The binder covers a mixed surface on the Regulator of ribonuclease activity B domain-containing protein from an unclassified Frigoribacterium: a helical face, the neighbouring strands and a loop running to the C-terminus. The binder is a 119-residue nanobody. Structures and outcomes alike are computed, so every change in binding is a prediction rather than a measurement.

Target sequence: MDTGLVVHLQRCAAQLVTRRELRDRFDLARTVTHSAGFPRRAAAERAAGELRSSGYDATVTRHGLLGADLRASREDALDDDRAVTFTREVFDVVQRAGGRYDGWSAEVVAEAQA

Starting nanobody sequence: QVQLVESGGGLVQPGGSLRLSCAASGSISFGITSGWYRQAPGEQRESVASMINHKRIRYADSVKGRFTISRDNAKNTVALQMNSLKPEDTAVYYCHAAVIQHFEFQQYWGQGTQVTVSS

Predicted starting complex, target first:
């Protein structure tokens, strides 16, 4: 297993522990946003294209002189290993394109109080 | 460096009221969640009231209708109005905030303020 992937799966697990303490409704979908950096825009655009094929809304913005940042968003629940699955999926796309995966974030979803 | 500082605890008779306040120093802006926990001697710390994503409010069943959480963005404070207090509300009350930085949660706790409800 890639050492970088292990780190991000550990960070994913840590987020889920905290979210359980905060009573996040893992079974409800929310916008999950992934971030990654690339040394060249062309590589970021290739990764973005692949992620769009997998249902992500992906945008690429300039970073510094030649680099680019990728943000990829999709509606996802967090239960049943979904968070591990999408972490691995996006990490692999980014890594294959020569980028550095930064991680994901999302709002906490709580039950509405009437 | 972020610090959370509680105030407003004390001794009160059953049926009375107290207002707790929590001030954040440093760069924190009461992030994804903020709220109040309490712990009585020999018991586990429990969530009392929370504000999620700056809007959504959740209360423990034991305090619904009696406690009200609110936020003052200008003062960077979160408050807990506690009415109709009962002896079982006696506990140390802790302010708590959670934010996501570098794609990980960072949690901050106050030092706690004692609330004692007794005759």
């Amino acid at each position: 297993m890639d050492t970088g992937l292990v780190v991000h799966l550990q960070r994913c697990a840590a987020q889920l522990v905290t979210r359980r303490e905060l009573r996040d409704r893992f079974d409800l979908a929310r916008t999950v946003t992934h971030s990654a950096g690339f040394p060249r825009r062309a590589a970021a655009e290739r990764a973005a294209g692949e992620l769009r094929s997998s249902g992500y809304d992906a945008t690429v913005t300039r970073h510094g002189l030649l680099g680019a940042d990728l943000r990829a968003s999709r509606e996802d629940a967090l239960d049943d290993d979904r968070a591990v699955t999408f972490t691995r999926e996006v990490f692999d796309v980014v890594q294959r394109a020569g980028g550095r995966y930064d991680g994901w974030s999302a709002e906490v979803v709580a039950e509405a109080q009437a | 460096q972020v610090q959370l500082v509680e105030s407003g605890g004390g001794l009160v008779q059953p049926g009375g009221s107290l207002r707790l306040s929590c001030a954040a120093s440093g760069s924190i802006s009461f992030g994804i969640t903020s709220g109040w926990y309490r712990q009585a001697p020999g018991e586990q710390r429990e969530s009392v009231a929370s504000m999620i994503n700056h809007k959504r409010i959740r209360y423990a069943d034991s305090v619904k209708g009696r406690f009200t959480i609110s936020r003052d963005n200008a003062k960077n404070t979160v408050a807990l109005q506690m009415n109709s207090l009962k002896p079982e509300d006696t506990a140390v009350y802790y302010c708590h905030a959670a934010v996501i930085q570098h794609f990980e949660f960072q949690q901050y706790w106050g030092q706690g303020t004692q609330v004692t409800v007794s005759s």

Numbering is sequential along each chain and follows no antibody scheme. Each trial makes substitutions in the parent sequence, meaning the best nanobody so far, and is compared with it.

## Trial 1: R56A, I57Y and F105L

Together, R56A, I57Y and F105L appear detrimental to predicted binding. In the parent, CDR2 residues R56 and I57 graze the target's tail, while F105 in CDR3 lies against target Q15, T18, R19 and L22. The variant cannot be placed reliably, and no single substitution can be blamed.

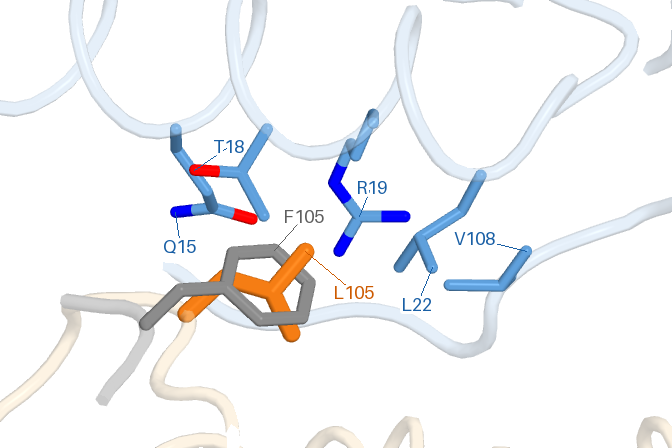
F105L with target Q15, T18, R19, L22 and V108; close-ups show the old side chain in gray, the new in orange and target residues in blue. Dashes in these pictures mark polar contacts in a single prediction; the discussion ignores those that don't recur across predictions.

## Trial 2: R58F

For the binder in complex with the target, R58F is predicted to reduce affinity. R58 in CDR2 rests against target R23, so phenylalanine removes a pairing of like charges. Yet the variant has no dependable binding mode, and the contacts do not explain why.

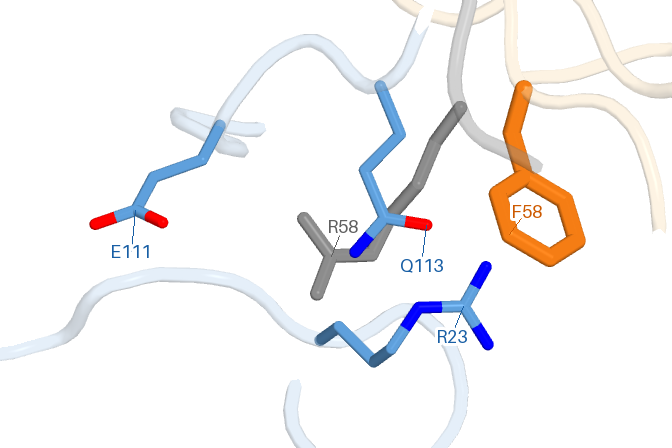
R58F with target R23, E111 and Q113.

## Trial 3: I57T

Once I57T is in the sequence, affinity is expected to be higher. I57 only brushes target Q113, and threonine makes no consistent contact. A smaller, more polar residue may suit this exposed CDR2 position, though the contacts offer no direct explanation. I57T joins the parent sequence.

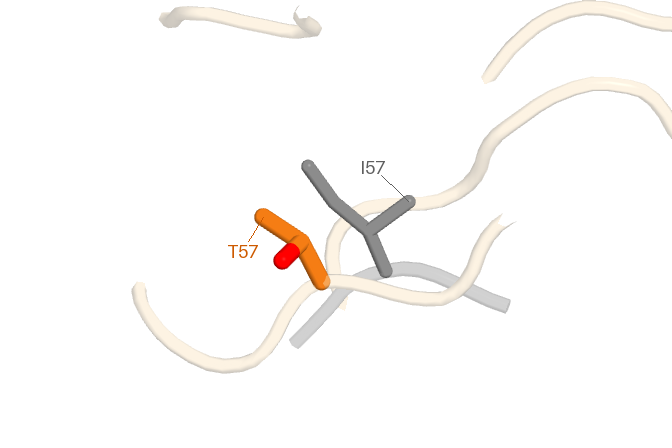
I57T, with no target residue close enough to be drawn.

## Trial 4: N53H

The predicted affinity class for N53H is severely compromised. N53 in CDR2 sits against target E107 and hydrogen-bonds both to it and to the backbone of target V108. Histidine leaves the complex uncertain, perhaps because its ring cannot reproduce the geometry of the small amide.

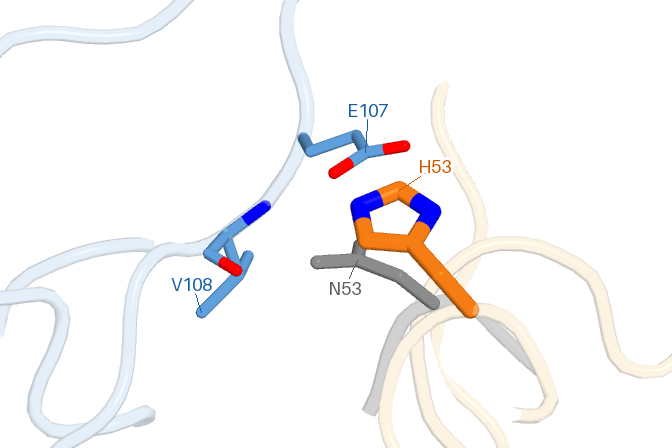
N53H laid onto the earlier design's pose, with target E107 and V108.

## Trial 5: Y59L

The Y59L variant is predicted to bind about as well as the parent sequence. Y59 in CDR2 hydrogen-bonds through its backbone to target Q113, whereas leucine only skims that residue. Neither the bond nor the ring seems essential, and Y59 stays.

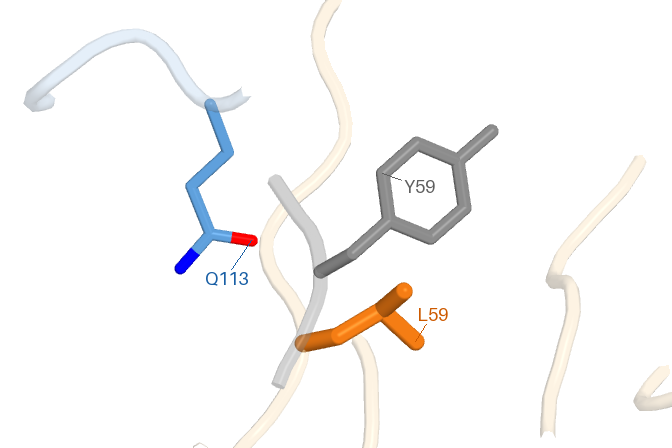
Y59L with target Q113.

## Trial 6: I32V, R56T and I100F

As a set, I32V, R56T and I100F appear beneficial to predicted binding. In CDR1, V32 gives up the contact I32 made with target V108. In CDR2, T56 rests against target A110, where R56 hydrogen-bonded to the backbone. In CDR3, F100 keeps the contact with target S105 and also reaches Q15.

Elsewhere, binder F105 gains target V108, binder N53 loses E107, and binder E104 stops lying against R11. The larger ring at position 100 may fill the space between helix and strand, but its share of the gain is not isolated. All three substitutions are carried forward.

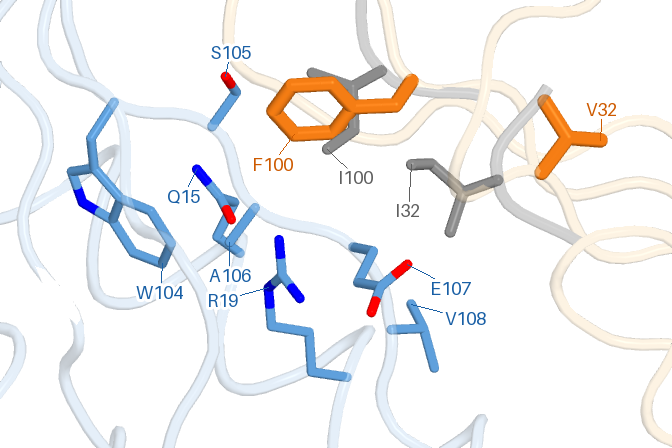
I100F and I32V with target Q15, R19, W104, S105, A106, E107 and V108.

## Trial 7: R58F

In this complex, R58F is predicted to be a strongly affinity-reducing change. The parent's R58 still adjoins target R23 and now also hydrogen-bonds to the backbone of target E111. Phenylalanine touches R23 and Q113 but cannot donate that bond. Arginine's polar reach seems to outweigh any repulsion.

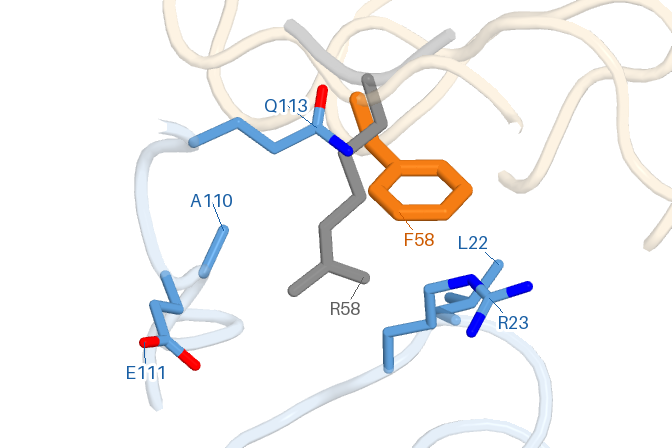
R58F with target L22, R23, A110, E111 and Q113.

## Trial 8: I52Y, Y59H and F103Y

With I52Y, Y59H and F103Y in the sequence, computed affinity is much lower. In the parent, I52 in CDR2 contacts target V108 and A110, and Y59 bonds to Q113. F103 in CDR3 covers target strand residues S35, D102, G103 and W104, and its backbone bonds to Q15. No credible pose emerges for the variant. Either new tyrosine could crowd a close fit, but the effects cannot be separated.

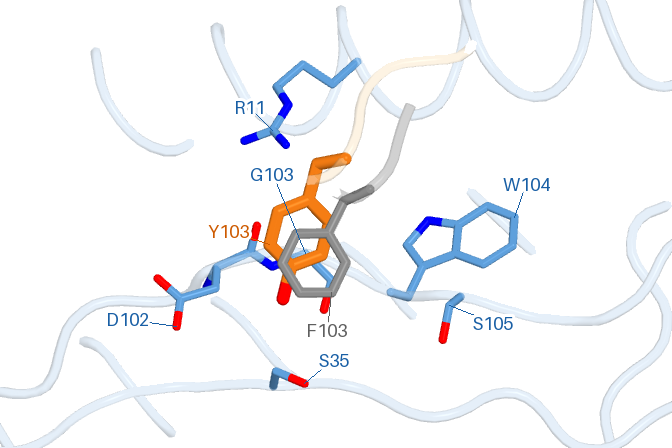
F103Y laid onto the earlier design's pose, with target R11, S35, D102, G103, W104 and S105.

## Trial 9: I52F

Predicted affinity for I52F is heavily compromised. Binder I52 meets the small nonpolar side chains of target V108 and A110. Phenylalanine is also hydrophobic but yields no reliable complex, suggesting that the ring is the wrong size or shape.

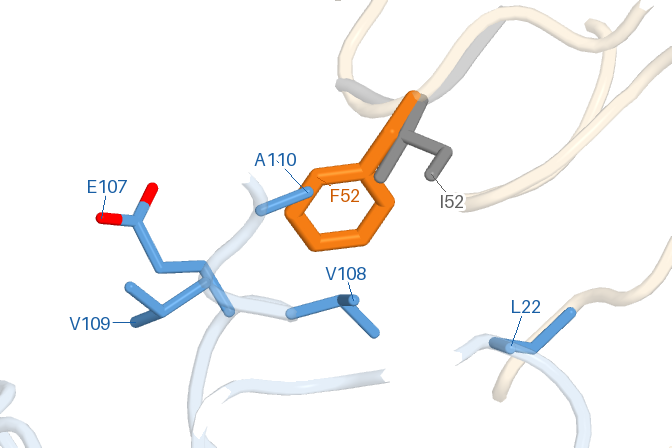
I52F laid onto the earlier design's pose, with target L22, E107, V108, V109 and A110.

## Trial 10: I52M

The I52M variant is modelled as a far weaker binder than the parent sequence. Methionine is close to isoleucine in volume, yet it too leaves the pose unresolved. Target V108 and A110 probably favor a compact, branched partner over a long, flexible one.

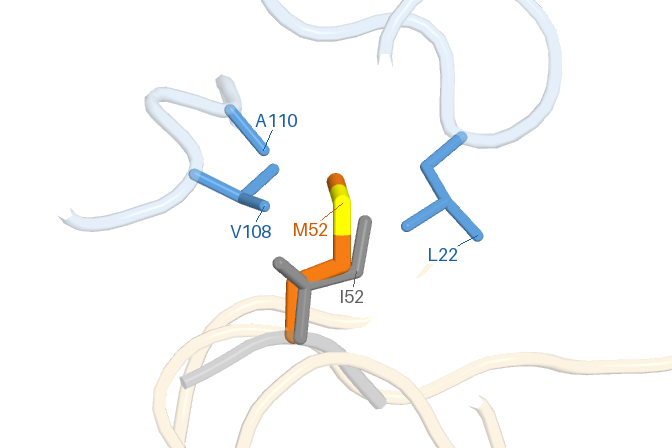
I52M laid onto the earlier design's pose, with target L22, V108 and A110.

## Trial 11: N53H

N53H appears highly detrimental to predicted binding in this parent too. Binder N53 now holds only its hydrogen bond to the backbone of target V108, and histidine again gives no trustworthy placement. This points to the V108 bond, or the tight space around it, as more important than target E107.

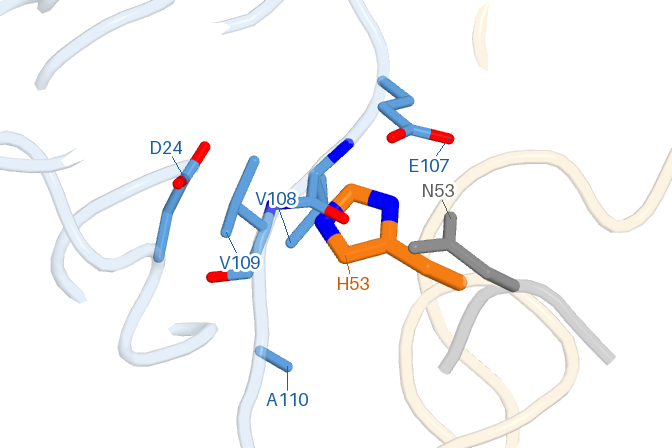
N53H laid onto the earlier design's pose, with target D24, E107, V108, V109 and A110.

## Trial 12: F105L

On its own, F105L is predicted to be roughly affinity-neutral. Leucine keeps the ring's contacts with target Q15 and T18 but loses R19 and V108. Binder H102 and F103 lose backbone hydrogen bonds, while binder N53, E104 and Q107 gain contact with target E107, R11 and T18, respectively. These shifts may offset one another. The parent keeps F105.

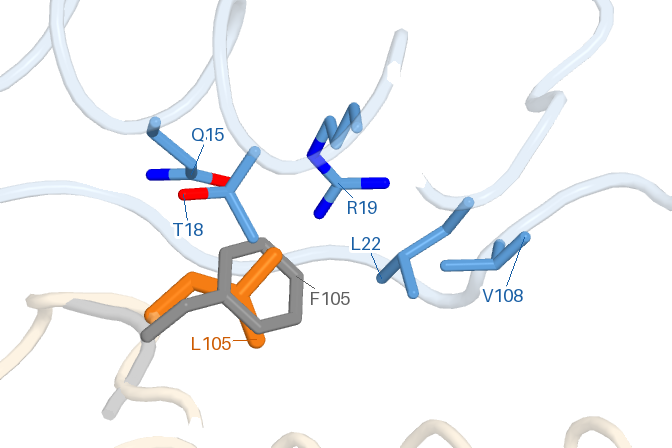
F105L with target Q15, T18, R19, L22 and V108.

## Trial 13: N53D

Once N53D is present, affinity is expected to fall sharply, and the binder has no well-defined position. Aspartate matches asparagine in size but lacks its hydrogen-bond donor and brings a negative charge near target E107. Together with the histidine results, this suggests that the target's V108 backbone needs a small, neutral donor.

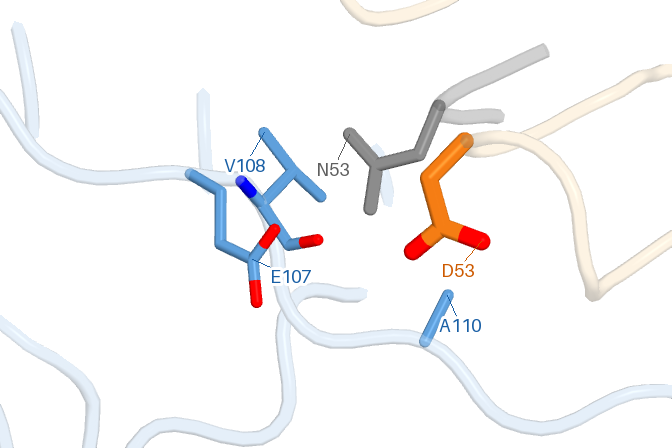
N53D laid onto the earlier design's pose, with target E107, V108 and A110.

## Trial 14: Y59F

The computed affinity class for Y59F is essentially unaltered. The backbone hydrogen bond from binder position 59 to target Q113 fades to a light touch, while binder T57 gains a backbone-to-backbone bond with Q113. The tyrosine hydroxyl seems dispensable, but the substitution is not kept.

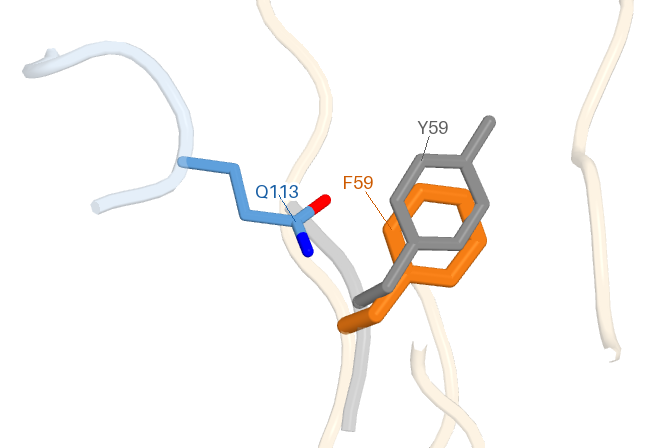
Y59F with target Q113.

## Trial 15: F100I, F103Y and F105Y

The variant with F100I, F103Y and F105Y is predicted to bind far more weakly than the parent sequence. The parent's CDR3 rings all engage target Q15 and between them span the helix and strands. Shrinking one and adding hydroxyls to the others leaves no convincing complex. F103Y is shared with trial 8, which makes it a suspect, although it is never tried alone.

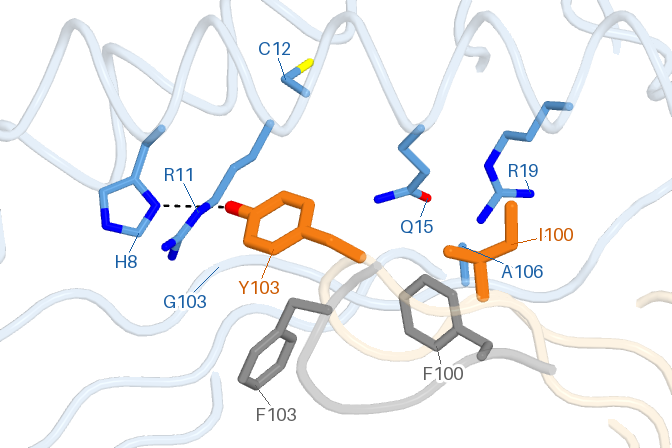
F103Y and F100I with target H8, R11, C12, Q15, R19, G103 and A106.

## Trial 16: T33S

T33S appears beneficial to predicted binding. This CDR1 position touches target L22 both before and after. Dropping the methyl group may ease the fit, but the unchanged contact does not establish a cause. T33S enters the parent sequence.

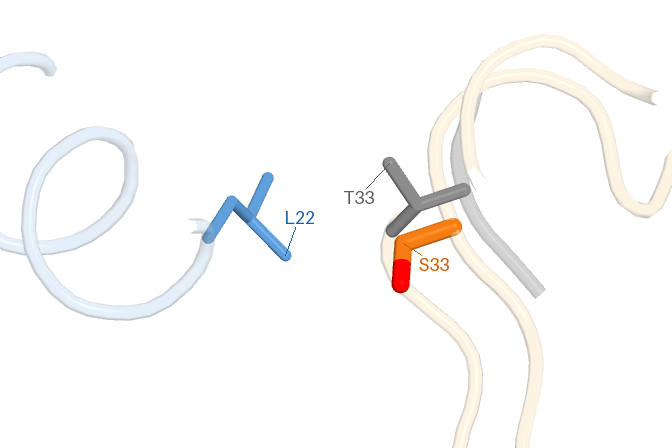
T33S with target L22.

## Trial 17: F105S

For the modelled complex, F105S is a strongly affinity-reducing change. Serine touches target Q15 and hydrogen-bonds to T18 but loses R19 and V108. Binder F100 shifts from target S105 toward T18 and R19, binder F103 picks up S105 but loses its backbone bond to Q15, and binder T56 leaves A110. Since leucine is tolerated, the position seems to need hydrophobic bulk, though not necessarily a ring.

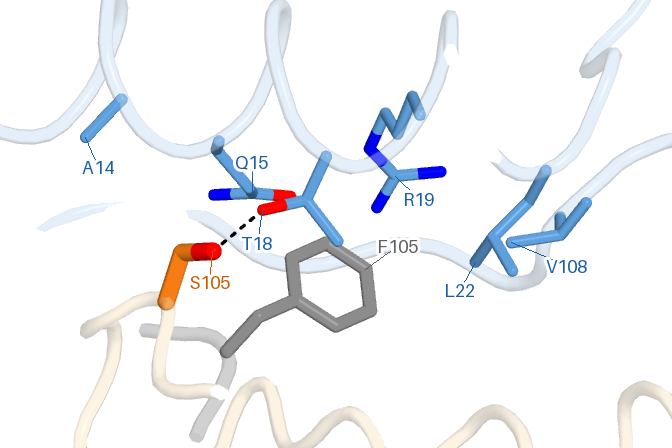
F105S with target A14, Q15, T18, R19, L22 and V108.

## Trial 18: I52L, R58F and Q107K

With I52L, R58F and Q107K together, predicted affinity is lower. Binder L52 keeps target V108 but loses A110. F58 touches target R23 and Q113 but lacks the arginine's hydrogen bond, here to the L22 backbone. In CDR3, K107 forms a salt bridge with target E21, replacing hydrogen bonds to T18 and E21.

Target L22 also passes from binder S33 to F105, and binder T56 loses A110. R58F is unfavorable alone in earlier parents and may account for the decline, so the other substitutions cannot be judged individually.

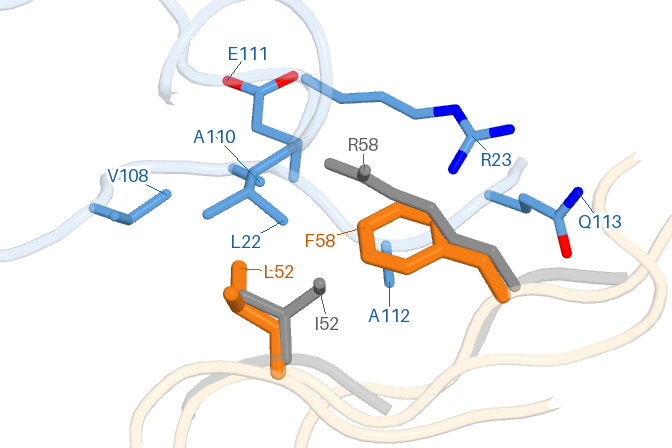
R58F and I52L with target L22, R23, V108, A110, E111, A112 and Q113.

## Trial 19: F103Q

The predicted affinity class for F103Q is badly compromised. Glutamine preserves the backbone hydrogen bond to target Q15 and the contacts with G103 and W104, but loses S35 and D102. A broad, flat ring probably covers the strand surface opened by the target's glycine in a way that a flexible amide cannot.

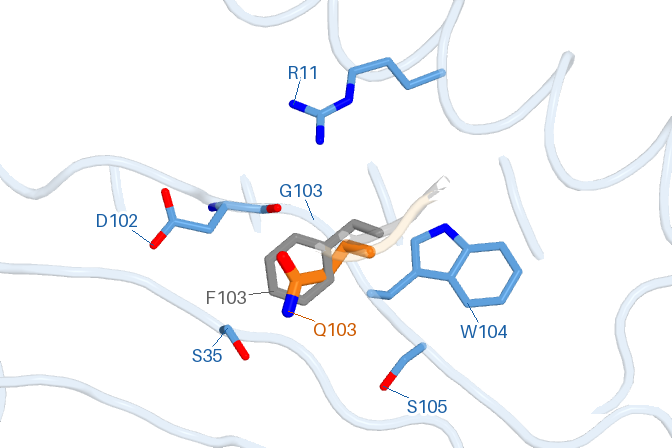
F103Q with target R11, S35, D102, G103, W104 and S105.

## The resulting design

The best design overall carries I32V, T33S, R56T, I57T and I100F. It is predicted to bind far better than the starting nanobody, with a confidently modelled interface.

Final nanobody sequence: QVQLVESGGGLVQPGGSLRLSCAASGSISFGVSSGWYRQAPGEQRESVASMINHKTTRYADSVKGRFTISRDNAKNTVALQMNSLKPEDTAVYYCHAAVFQHFEFQQYWGQGTQVTVSS

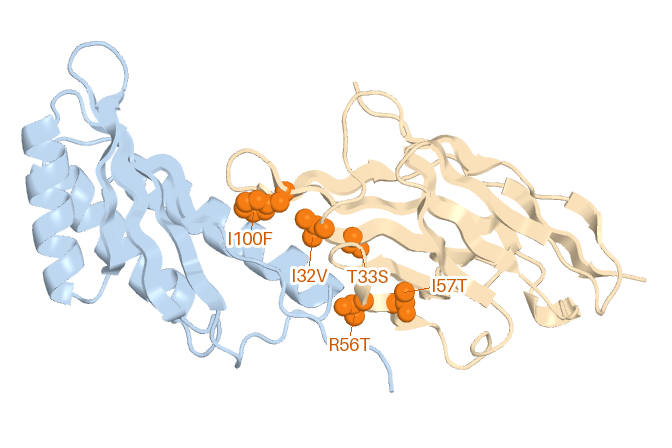
The whole final complex, with the target in pale blue, the binder in pale orange and side chains that differ from the start as orange spheres.

## What this target wants from a binder

The predictions favor a hydrophobic CDR3 across the helix and strands: phenylalanine at 103 over target S35 and D102 to W104, and phenylalanine or leucine at 105 against Q15 and T18. Binder F100 bridges target Q15 and S105, although its benefit is seen only in combination. Around this core, binder E104 forms a salt bridge with target R11, and binder Q107 hydrogen-bonds to T18 and E21.

In CDR2, they favor isoleucine at 52 against target V108 and A110, asparagine at 53 for the V108 backbone, and arginine at 58 despite the nearby target R23. Small polar residues suit the margins, with serine at 33 and threonine at 57, while position 59 tolerates leucine or phenylalanine.

The substitutions to avoid, on these predictions, are phenylalanine or methionine at 52, histidine or aspartate at 53, phenylalanine at 58, glutamine at 103 and serine at 105. Tyrosine at 103 is also doubtful.